# Nanobody substitutions at the surface of arsenate reductase

Target, arsenate reductase: MALTFYWYPKCGTCRKAKKWLDEHGIAYEAVHIVENPPSKALLKDFYEKSGLPIKRLFNTSGQKYRELGLKDKIPEMSDEEALELLASDGMLIKRPVLAGDAFAMFGFKEDAYEKLLKK

Starting nanobody: QVQLQESGGGLVQTGGSLRLSCKASGRTDSILSIAWSRQAPGKQREFVASIHNILDEEYYSGSVKGRFTVSRDNAKETVYLQMNDLKPEDSAVYYCAAKVILEDSSGWINARYWGRGTQVTVSS

Folding the sequences together gives this model.
């Protein structure tokens, strides 16, 4: 079915993931995560399909994450508050995001992509 | 359908250890992740630790990192939570939950299943 790939083109990890998808002939729609970030509603759907704790949806190595002091603030947030924050700035979202009908992946691990995408 | 059963709770003194088990049955091949949460009286349920079957990664809350370890035994369909250096504030009912992804004739279905919980009491 349709796959959407949210990425930041200058991110090395995103480029590795995109190269993997292209080399394996995987069809997807590419979306610039900063210019066209997923809405709060989409992020909630991705969160529920990811199997990850809410903190893992954040780009914890990013400058914006550090400037906002999110390491100490996220434990005090509800899931709804965290999703609202993620929707407010695409630079806060861990990238790339690969979203399908039944799953959403945050970040890139080659063997995880293989398990999800290869028959 | 997935069913989860927690075990291993009990009474332990401060500084002690317990190992909780979360045994899964049913369609266990559809499990994406298993997470441990806990709820103390008068408090909201909070995330403790989880293990992700696709990423093969473990995650921990800050309050338990370094003291608790989550692990998986696929042959026994069991996820463990090893709890060391226990403190009175760790007292709670501990729940495991499975996030599953199923494909049926109508498409993909996402579901979450909870165990009934196991009590952990840490005395001073």
């Amino acid at each position: 079915m349709a796959l959407t790939f949210y990425w930041y083109p200058k991110c090395g990890t995103c480029r590795k993931a995109k190269k993997w998808l292209d080399e394996h002939g995987i069809a997807y729609e590419a979306v610039h995560i900063v210019e066209n970030p997923p809405s709060k509603a989409l992020l909630k759907d991705f969160y529920e399909k990811s199997g990850l704790p809410i903190k893992r949806l954040f780009n914890t190595s990013g400058q914006k994450y550090r400037e906002l002091g999110l390491k100490d603030k996220i434990p005090e947030m509800s899931d709804e508050e965290a999703l609202e924050l993620l929707a407010s700035d695409g630079m806060l979202i861990k990238r790339p995001v690969l979203a399908g009908d039944a799953f959403a992946m945050f970040g890139f691990k080659e063997d995880a992509y293989e398990k999800l995408l290869k028959k | 359908q997935v069913q989860l059963q927690e075990s291993g709770g009990g009474l332990v003194q401060t500084g002690g250890s317990l190992r909780l088990s979360c045994k899964a049955s049913g369609r266990t091949d559809s499990i994406l992740s298993i997470a441990w949460s806990r709820q103390a009286p008068g408090k909201q349920r909070e995330f403790v630790a989880s293990i992700h079957n696709i990423l093969d990664e473990e995650y921990y809350s800050g309050s338990v990192k370094g003291r608790f370890t989550v692990s998986r035994d696929n042959a026994k369909e069991t996820v463990y939570l090893q709890m060391n250096d226990l403190k009175p504030e760790d007292s709670a009912v501990y729940y495991c939950a499975a996030k599953v992804i199923l494909e049926d004739s109508s498409g993909w279905i996402n579901a979450r299943y909870w165990g009934r919980g196991t009590q952990v009491t840490v005395s001073s």

The site centred on a target loop, Gly51 to Pro53, and the helix before it, extending to target Asp101, Ala102 and the stretch from Met105 to Leu116. All three binding loops of the nanobody (CDR1, CDR2 and CDR3) met this surface. Numbering is sequential along each chain and follows no antibody scheme.

All structures and binding changes here were computed, not observed. Each mutant was made from the best design so far and compared with it.

## The central loop and its flanks

The first mutant changed serine 33 to alanine, tyrosine 59 to proline and isoleucine 101 to tyrosine. In CDR1, Ser33 had hydrogen-bonded to the backbone of target Gly51. In CDR2, Tyr59 had lain against target Leu52, Pro53 and Arg56, and in CDR3, Ile101 had touched target Ala102. These substitutions made for a far worse predicted binder. No reliable complex emerged, perhaps because a hydrogen-bonding hydroxyl and a broad aromatic contact disappeared together.

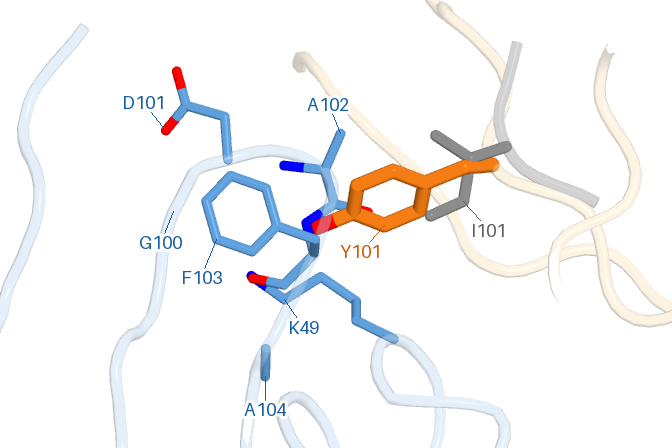
Isoleucine 101 to tyrosine near target Lys49, Asp101 and Ala102, with the old side chain gray, the new one orange and target residues blue. Each close-up shows one of several predicted models, with close polar atoms joined by dashes; some don't hold up in repeat predictions, and the text doesn't count them.

Next came leucine 32 to glutamine, serine 50 to isoleucine and isoleucine 101 to leucine. Leu32 of CDR1 had rested on target Ser50 and Gly51, the binder's own Ser50 in CDR2 had grazed target Pro53, and Ile101 had met target Ala102. The computed effect on binding was strongly unfavorable. The mutant could not be placed with confidence, leaving the cause unresolved.

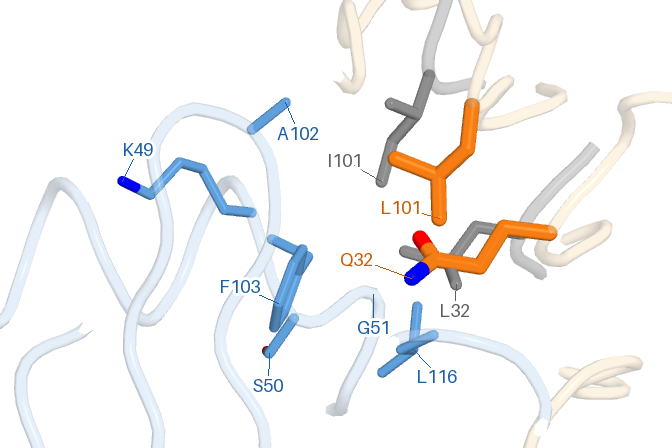
Isoleucine 101 to leucine and leucine 32 to glutamine, near target Ser50, Gly51 and Ala102.

Leucine 32 to proline was combined with two CDR2 substitutions, leucine 55 to phenylalanine and aspartate 56 to valine. Leu55 had contacted target Met105 and Lys109, while Asp56 had formed a salt bridge with target Lys115. The nanobody was then predicted to bind much more loosely. Its position was uncertain; proline may have distorted CDR1, and valine could not supply the lost charge.

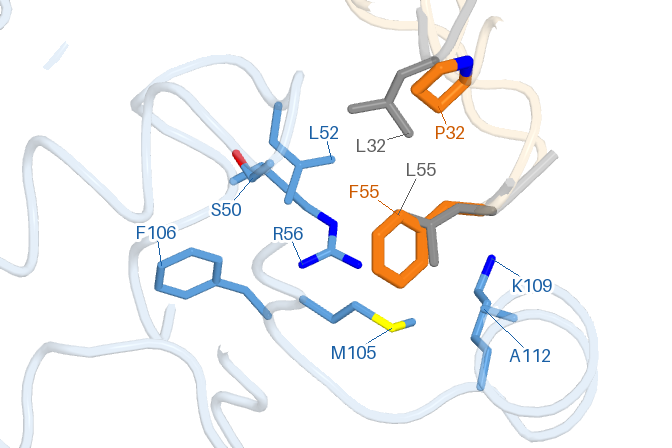
Leucine 55 to phenylalanine and leucine 32 to proline, near target Ser50, Met105 and Lys109.

## The helix before the central loop

In CDR3, one mutant changed isoleucine 101 to valine, glycine 107 to arginine and asparagine 110 to arginine. Ile101 had touched target Ala102, Gly107 had lacked a lasting partner, and Asn110 had only brushed target Lys49 and Ala102. The predicted change in binding was a large increase, and all three were carried forward.

Arg110 lay against target Asp45 and Glu48 and formed a salt bridge with Asp45, despite the like charge of target Lys49 nearby. Val101 touched target Lys49 and Ala102, while Arg107 found no stable contact. A long, positive side chain reaching the acidic helix face was the likeliest explanation, although no substitution was tested alone.

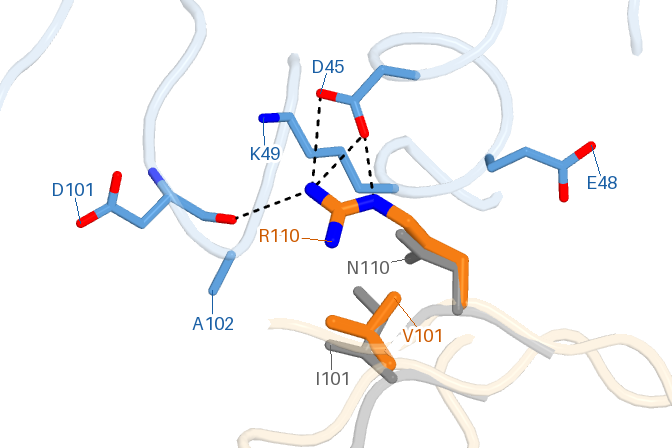
Asparagine 110 to arginine and isoleucine 101 to valine, near target Asp45, Glu48, Lys49 and Ala102.

That design received leucine 32 to methionine and, in CDR3, serine 106 to glycine and arginine 112 to aspartate. Leu32 had covered target Lys49 through Gly51, Ser106 had made no regular contact, and Arg112 had formed a salt bridge with target Asp79. The result was a worse binder in the model. Met32 only skimmed the surface and Asp112 had no partner, so looser packing and the lost charge pair may both have mattered.

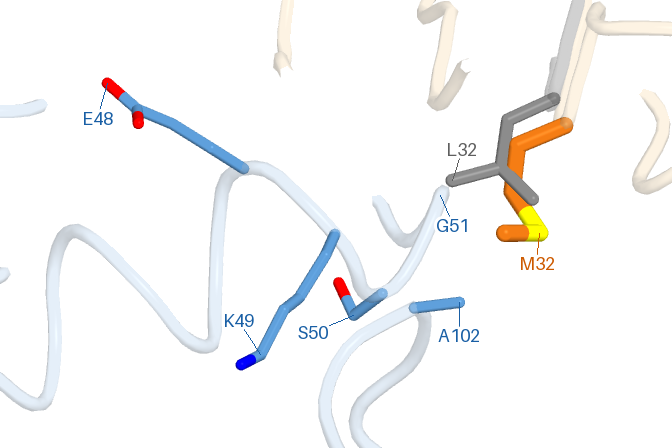
Leucine 32 to methionine, near target Lys49, Ser50 and Gly51.

Another mutant changed leucine 32 to glutamate, tyrosine 59 to glycine and arginine 110 to phenylalanine. Leu32 and Tyr59 had flanked the target's central loop, and Arg110 had paired with target Asp45. The prediction was strongly unfavorable. No dependable binding mode was found, plausibly because two packing side chains and a salt bridge went at once.

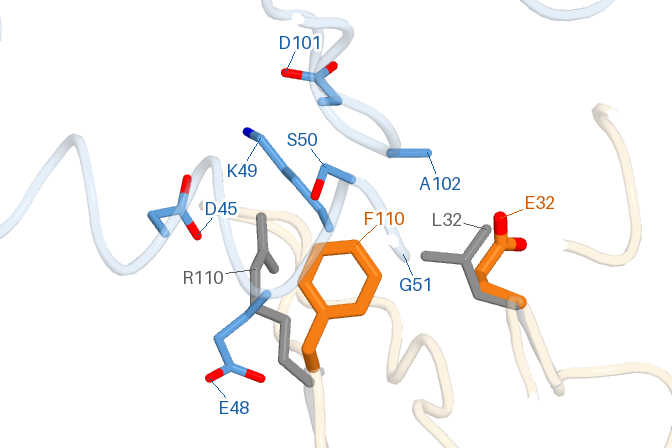
Arginine 110 to phenylalanine and leucine 32 to glutamate, near target Asp45, Glu48 and Gly51.

## The rim of the interface

Serine 30 to alanine, asparagine 53 to phenylalanine and serine 106 to glycine altered one position in each binding loop, none in sustained contact with the target. With these adopted, the nanobody was predicted to bind more tightly, and it became the best design so far. The new residues made no lasting contacts either, so the interface did not explain the gain. An effect on loop shape was one possibility.

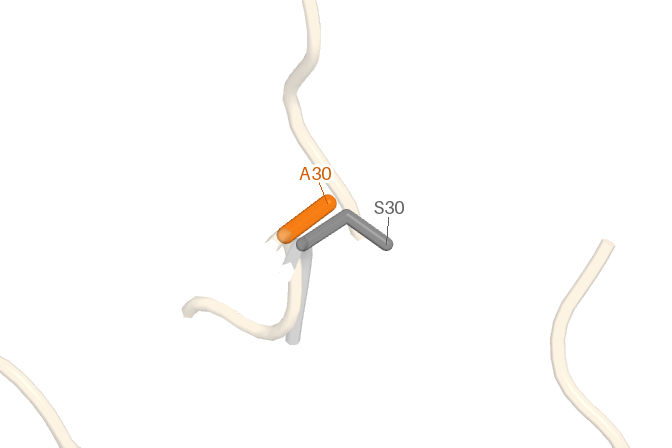
Serine 30 to alanine, with no target residue near enough to be drawn.

## The central loop's backbone and nearby charges

Leucine 32 to phenylalanine came with lysine 99 to arginine and glutamate 103 to tyrosine, both in CDR3. Leu32 had covered target Lys49 through Gly51, and Glu103 had lacked a steady partner. Lys99, originally hydrogen-bonded to the backbone of target Glu48, had by now switched to that of target Leu52. Predicted binding decreased. Arg99 kept that bond and added others to target Tyr47, but Phe32 lost target Ser50, and binder Ser33, Ile54 and Val101 lost packing. The bulkier residues may have unsettled the surrounding fit.

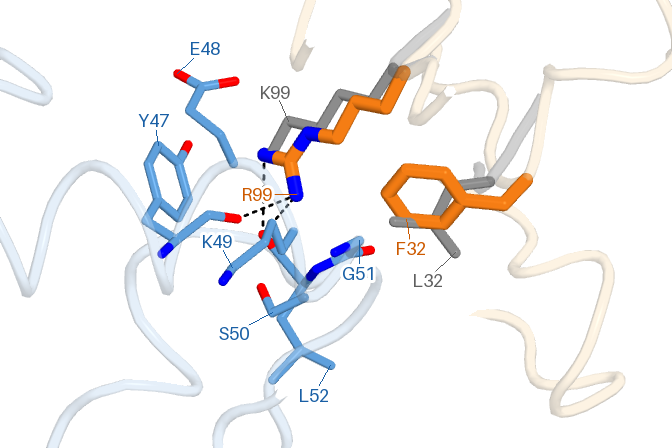
Lysine 99 to arginine and leucine 32 to phenylalanine, near target Tyr47, Gly51 and Leu52.

Leucine 32 to phenylalanine and lysine 99 to arginine were then combined with arginine 112 to glutamate, at the position that had paired with target Asp79. This made for a far worse predicted binder. Phe32 retained leucine's contacts and Arg99 again reached target Tyr47, but Glu112 had no partner, and CDR2 lost contacts with target Lys115 and Leu116. The larger drop than in the previous mutant suggested a cost to placing negative charge near target Asp79.

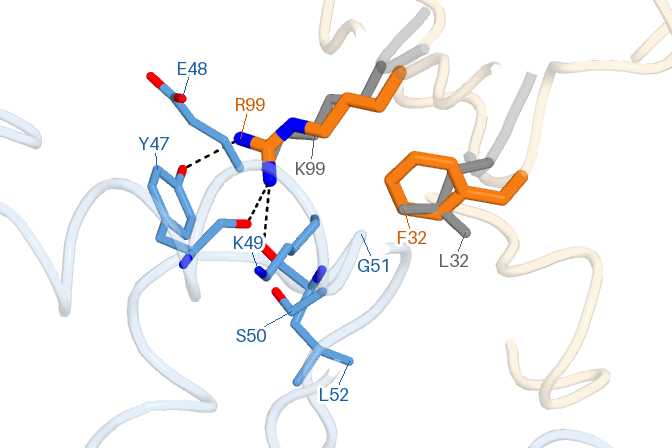
Leucine 32 to phenylalanine and lysine 99 to arginine, beside target Tyr47 through Leu52.

Leucine 32 to phenylalanine was also tried with histidine 52 to phenylalanine and glutamate 57 to tyrosine in CDR2. His52 had hydrogen-bonded to the backbone of target Ser50, and Glu57 had formed a salt bridge with target Lys109. The computed verdict was strongly unfavorable. The complex could not be modelled reliably, possibly because neither CDR2 replacement could reproduce those polar interactions.

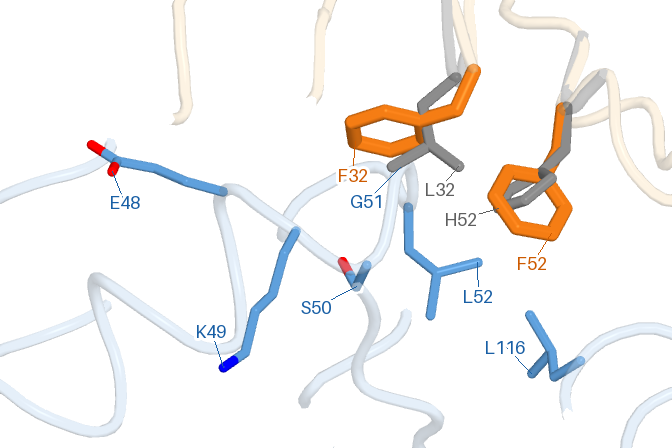
Leucine 32 and histidine 52, each changed to phenylalanine, near target Ser50, Gly51 and Leu52.

A CDR3 mutant changed lysine 99 to leucine, leucine 102 to tyrosine and aspartate 104 to glutamate. Only Lys99 had engaged the target consistently, at the Leu52 backbone. The modelled change in binding was a large decrease. Leu99 merely grazed target Glu48 and Gly51, and the other two remained unengaged. Leucine's side chain cannot donate a hydrogen bond, which probably contributed, although contacts also shifted elsewhere.

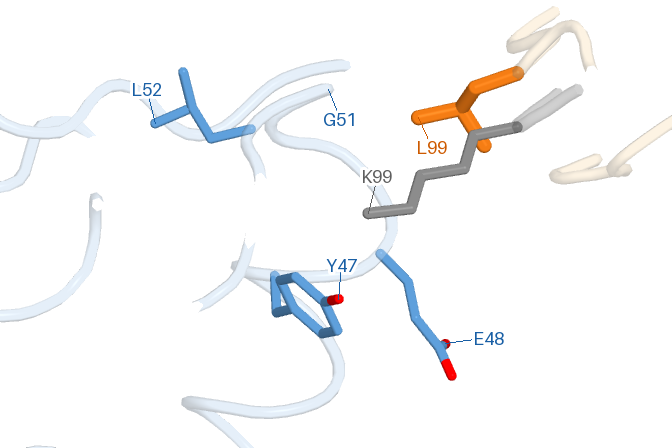
Lysine 99 to leucine, near target Glu48, Gly51 and Leu52.

A CDR2 mutant changed serine 50 to glutamate, isoleucine 54 to aspartate and tyrosine 59 to histidine. Binder Ser50 had brushed target Pro53, Ile54 had leaned on target Lys115, and Tyr59 had covered target Leu52, Pro53 and Arg56. The model rated it a far worse binder. It had no well-defined placement, perhaps because charges and a smaller ring suited these packing surfaces poorly.

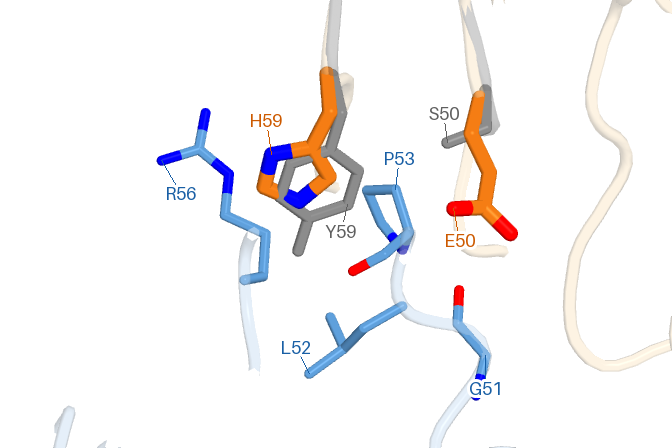
Tyrosine 59 to histidine and serine 50 to glutamate, near target Leu52, Pro53 and Arg56.

## Across the loop and helix

Serine 33 to threonine, aspartate 56 to tyrosine and arginine 110 to phenylalanine replaced the polar partners of target Gly51, Lys115 and Asp45, respectively. The predicted effect was unfavorable. Thr33 touched target Gly51 without the hydrogen bond, Tyr56 lay against target Lys115, and Phe110 against target Lys49. Packing apparently did not make up for the lost hydrogen bonding and salt bridges.

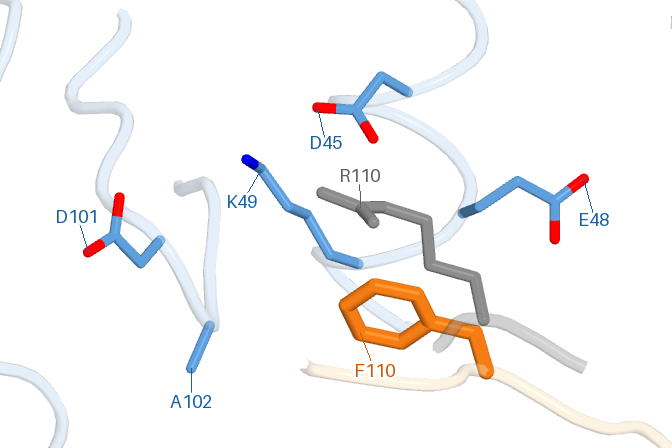
Arginine 110 to phenylalanine, near target Asp45, Glu48 and Lys49.

Alanine 30 to serine, a reversion at a position without steady contact, accompanied lysine 99 to leucine and arginine 112 to glutamate. Lys99 had bonded to target Leu52, and Arg112 had paired with target Asp79. This nanobody was expected to bind much more loosely. Leu99 rested on target Lys49, Ser30 and Glu112 had no partners, and CDR1 lost its packing on target Gly51. As in earlier mutants, the missing positive side chains were the likely cause.

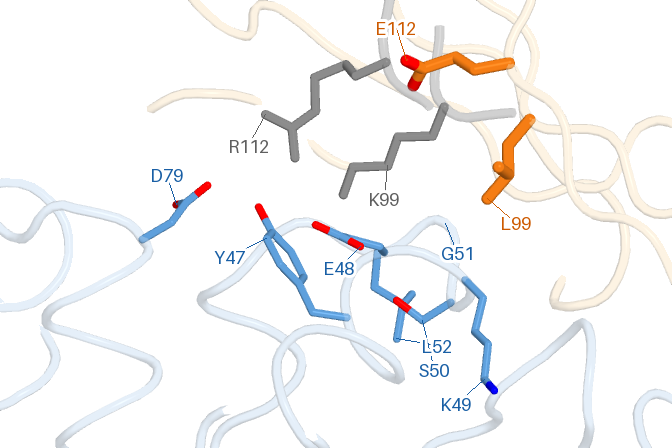
Lysine 99 to leucine and arginine 112 to glutamate, near target Lys49, Leu52 and Asp79.

Leucine 32 to alanine was joined by serine 50 to phenylalanine and arginine 110 to serine. Leu32 had covered target Lys49 through Gly51, binder Ser50 had sat beside target Pro53, and Arg110 had reached target Asp45 and Glu48. Computed binding fell sharply. No trustworthy complex resulted; the two shorter side chains probably could not reach their partners, and phenylalanine may have crowded the target loop.

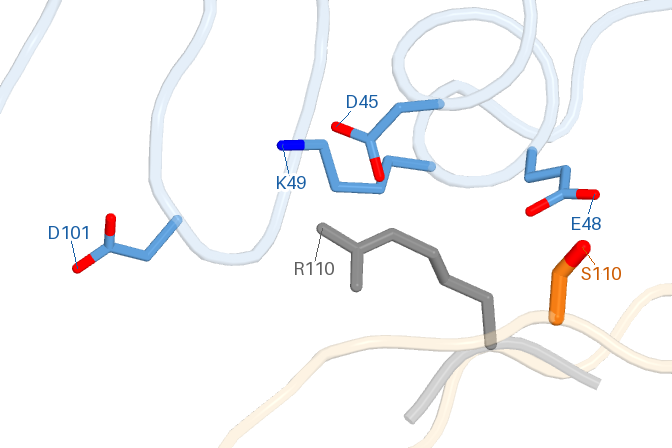
Arginine 110 to serine, near target Asp45, Glu48 and Lys49.

Another mutant changed leucine 32 to methionine, serine 33 to tyrosine and isoleucine 54 to asparagine. Leu32 and Ser33 had both met target Gly51, and Ile54 had touched target Lys115. Together these made for a far worse predicted binder. Its placement was uncertain, though tyrosine may have been too large for a position so close to the target backbone.

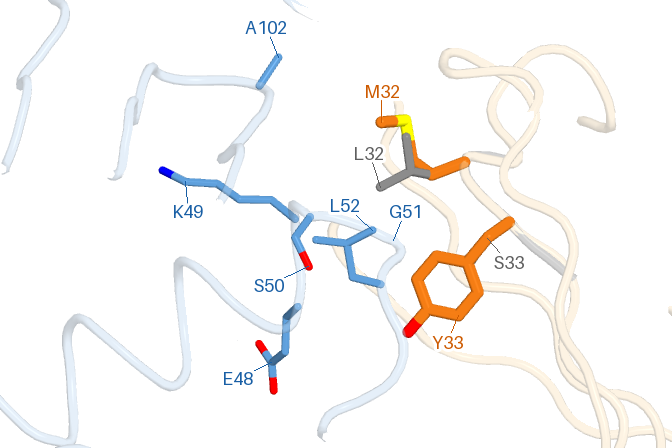
Leucine 32 to methionine and serine 33 to tyrosine, near target Lys49, Ser50 and Gly51.

## The whole interface

The best design overall carried Ala30, Phe53, Val101, Gly106, Arg107 and Arg110. It was predicted to bind far better than the starting nanobody, with a confidently modelled interface.

Its sequence was: QVQLQESGGGLVQTGGSLRLSCKASGRTDAILSIAWSRQAPGKQREFVASIHFILDEEYYSGSVKGRFTVSRDNAKETVYLQMNDLKPEDSAVYYCAAKVVLEDSGRWIRARYWGRGTQVTVSS

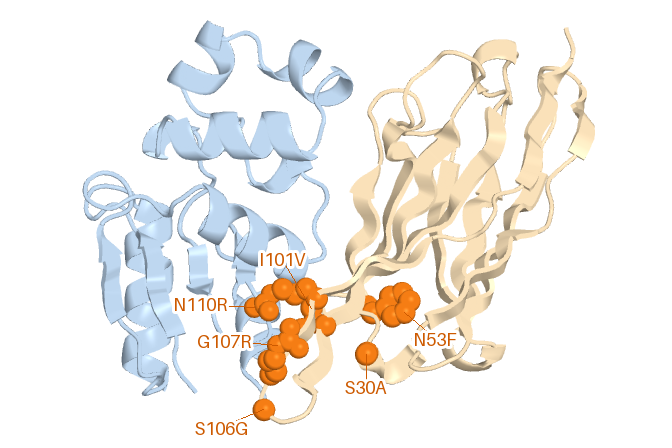
The whole final complex, with the target pale blue, the binder pale orange and side chains that differ from the start as orange spheres.

The predictions favored a close fit around the target's central loop: leucine at binder position 32, a small hydroxyl at 33, aromatic rings at 59 and framework position 47, and histidine 52 and lysine 99 bonding to the target backbone. Nonpolar binder residues covered the flanks, with Ile54 and Leu55 on the target helix bearing Lys115, and Val101 and Trp108 at target Ala102. Binder Phe47 and Trp108 were never varied.

Around that core, the predictions favored complementary charges: binder Arg110 and Arg112 facing target Asp45 and Asp79, and binder Asp56 and Glu57 facing target Lys115 and Lys109. They disfavored mutants that removed or reversed these charges, replaced binder Leu32 or Tyr59, or enlarged the binder's serines at 33 and 50. Because substitutions always came in groups, each single-position preference remained an inference.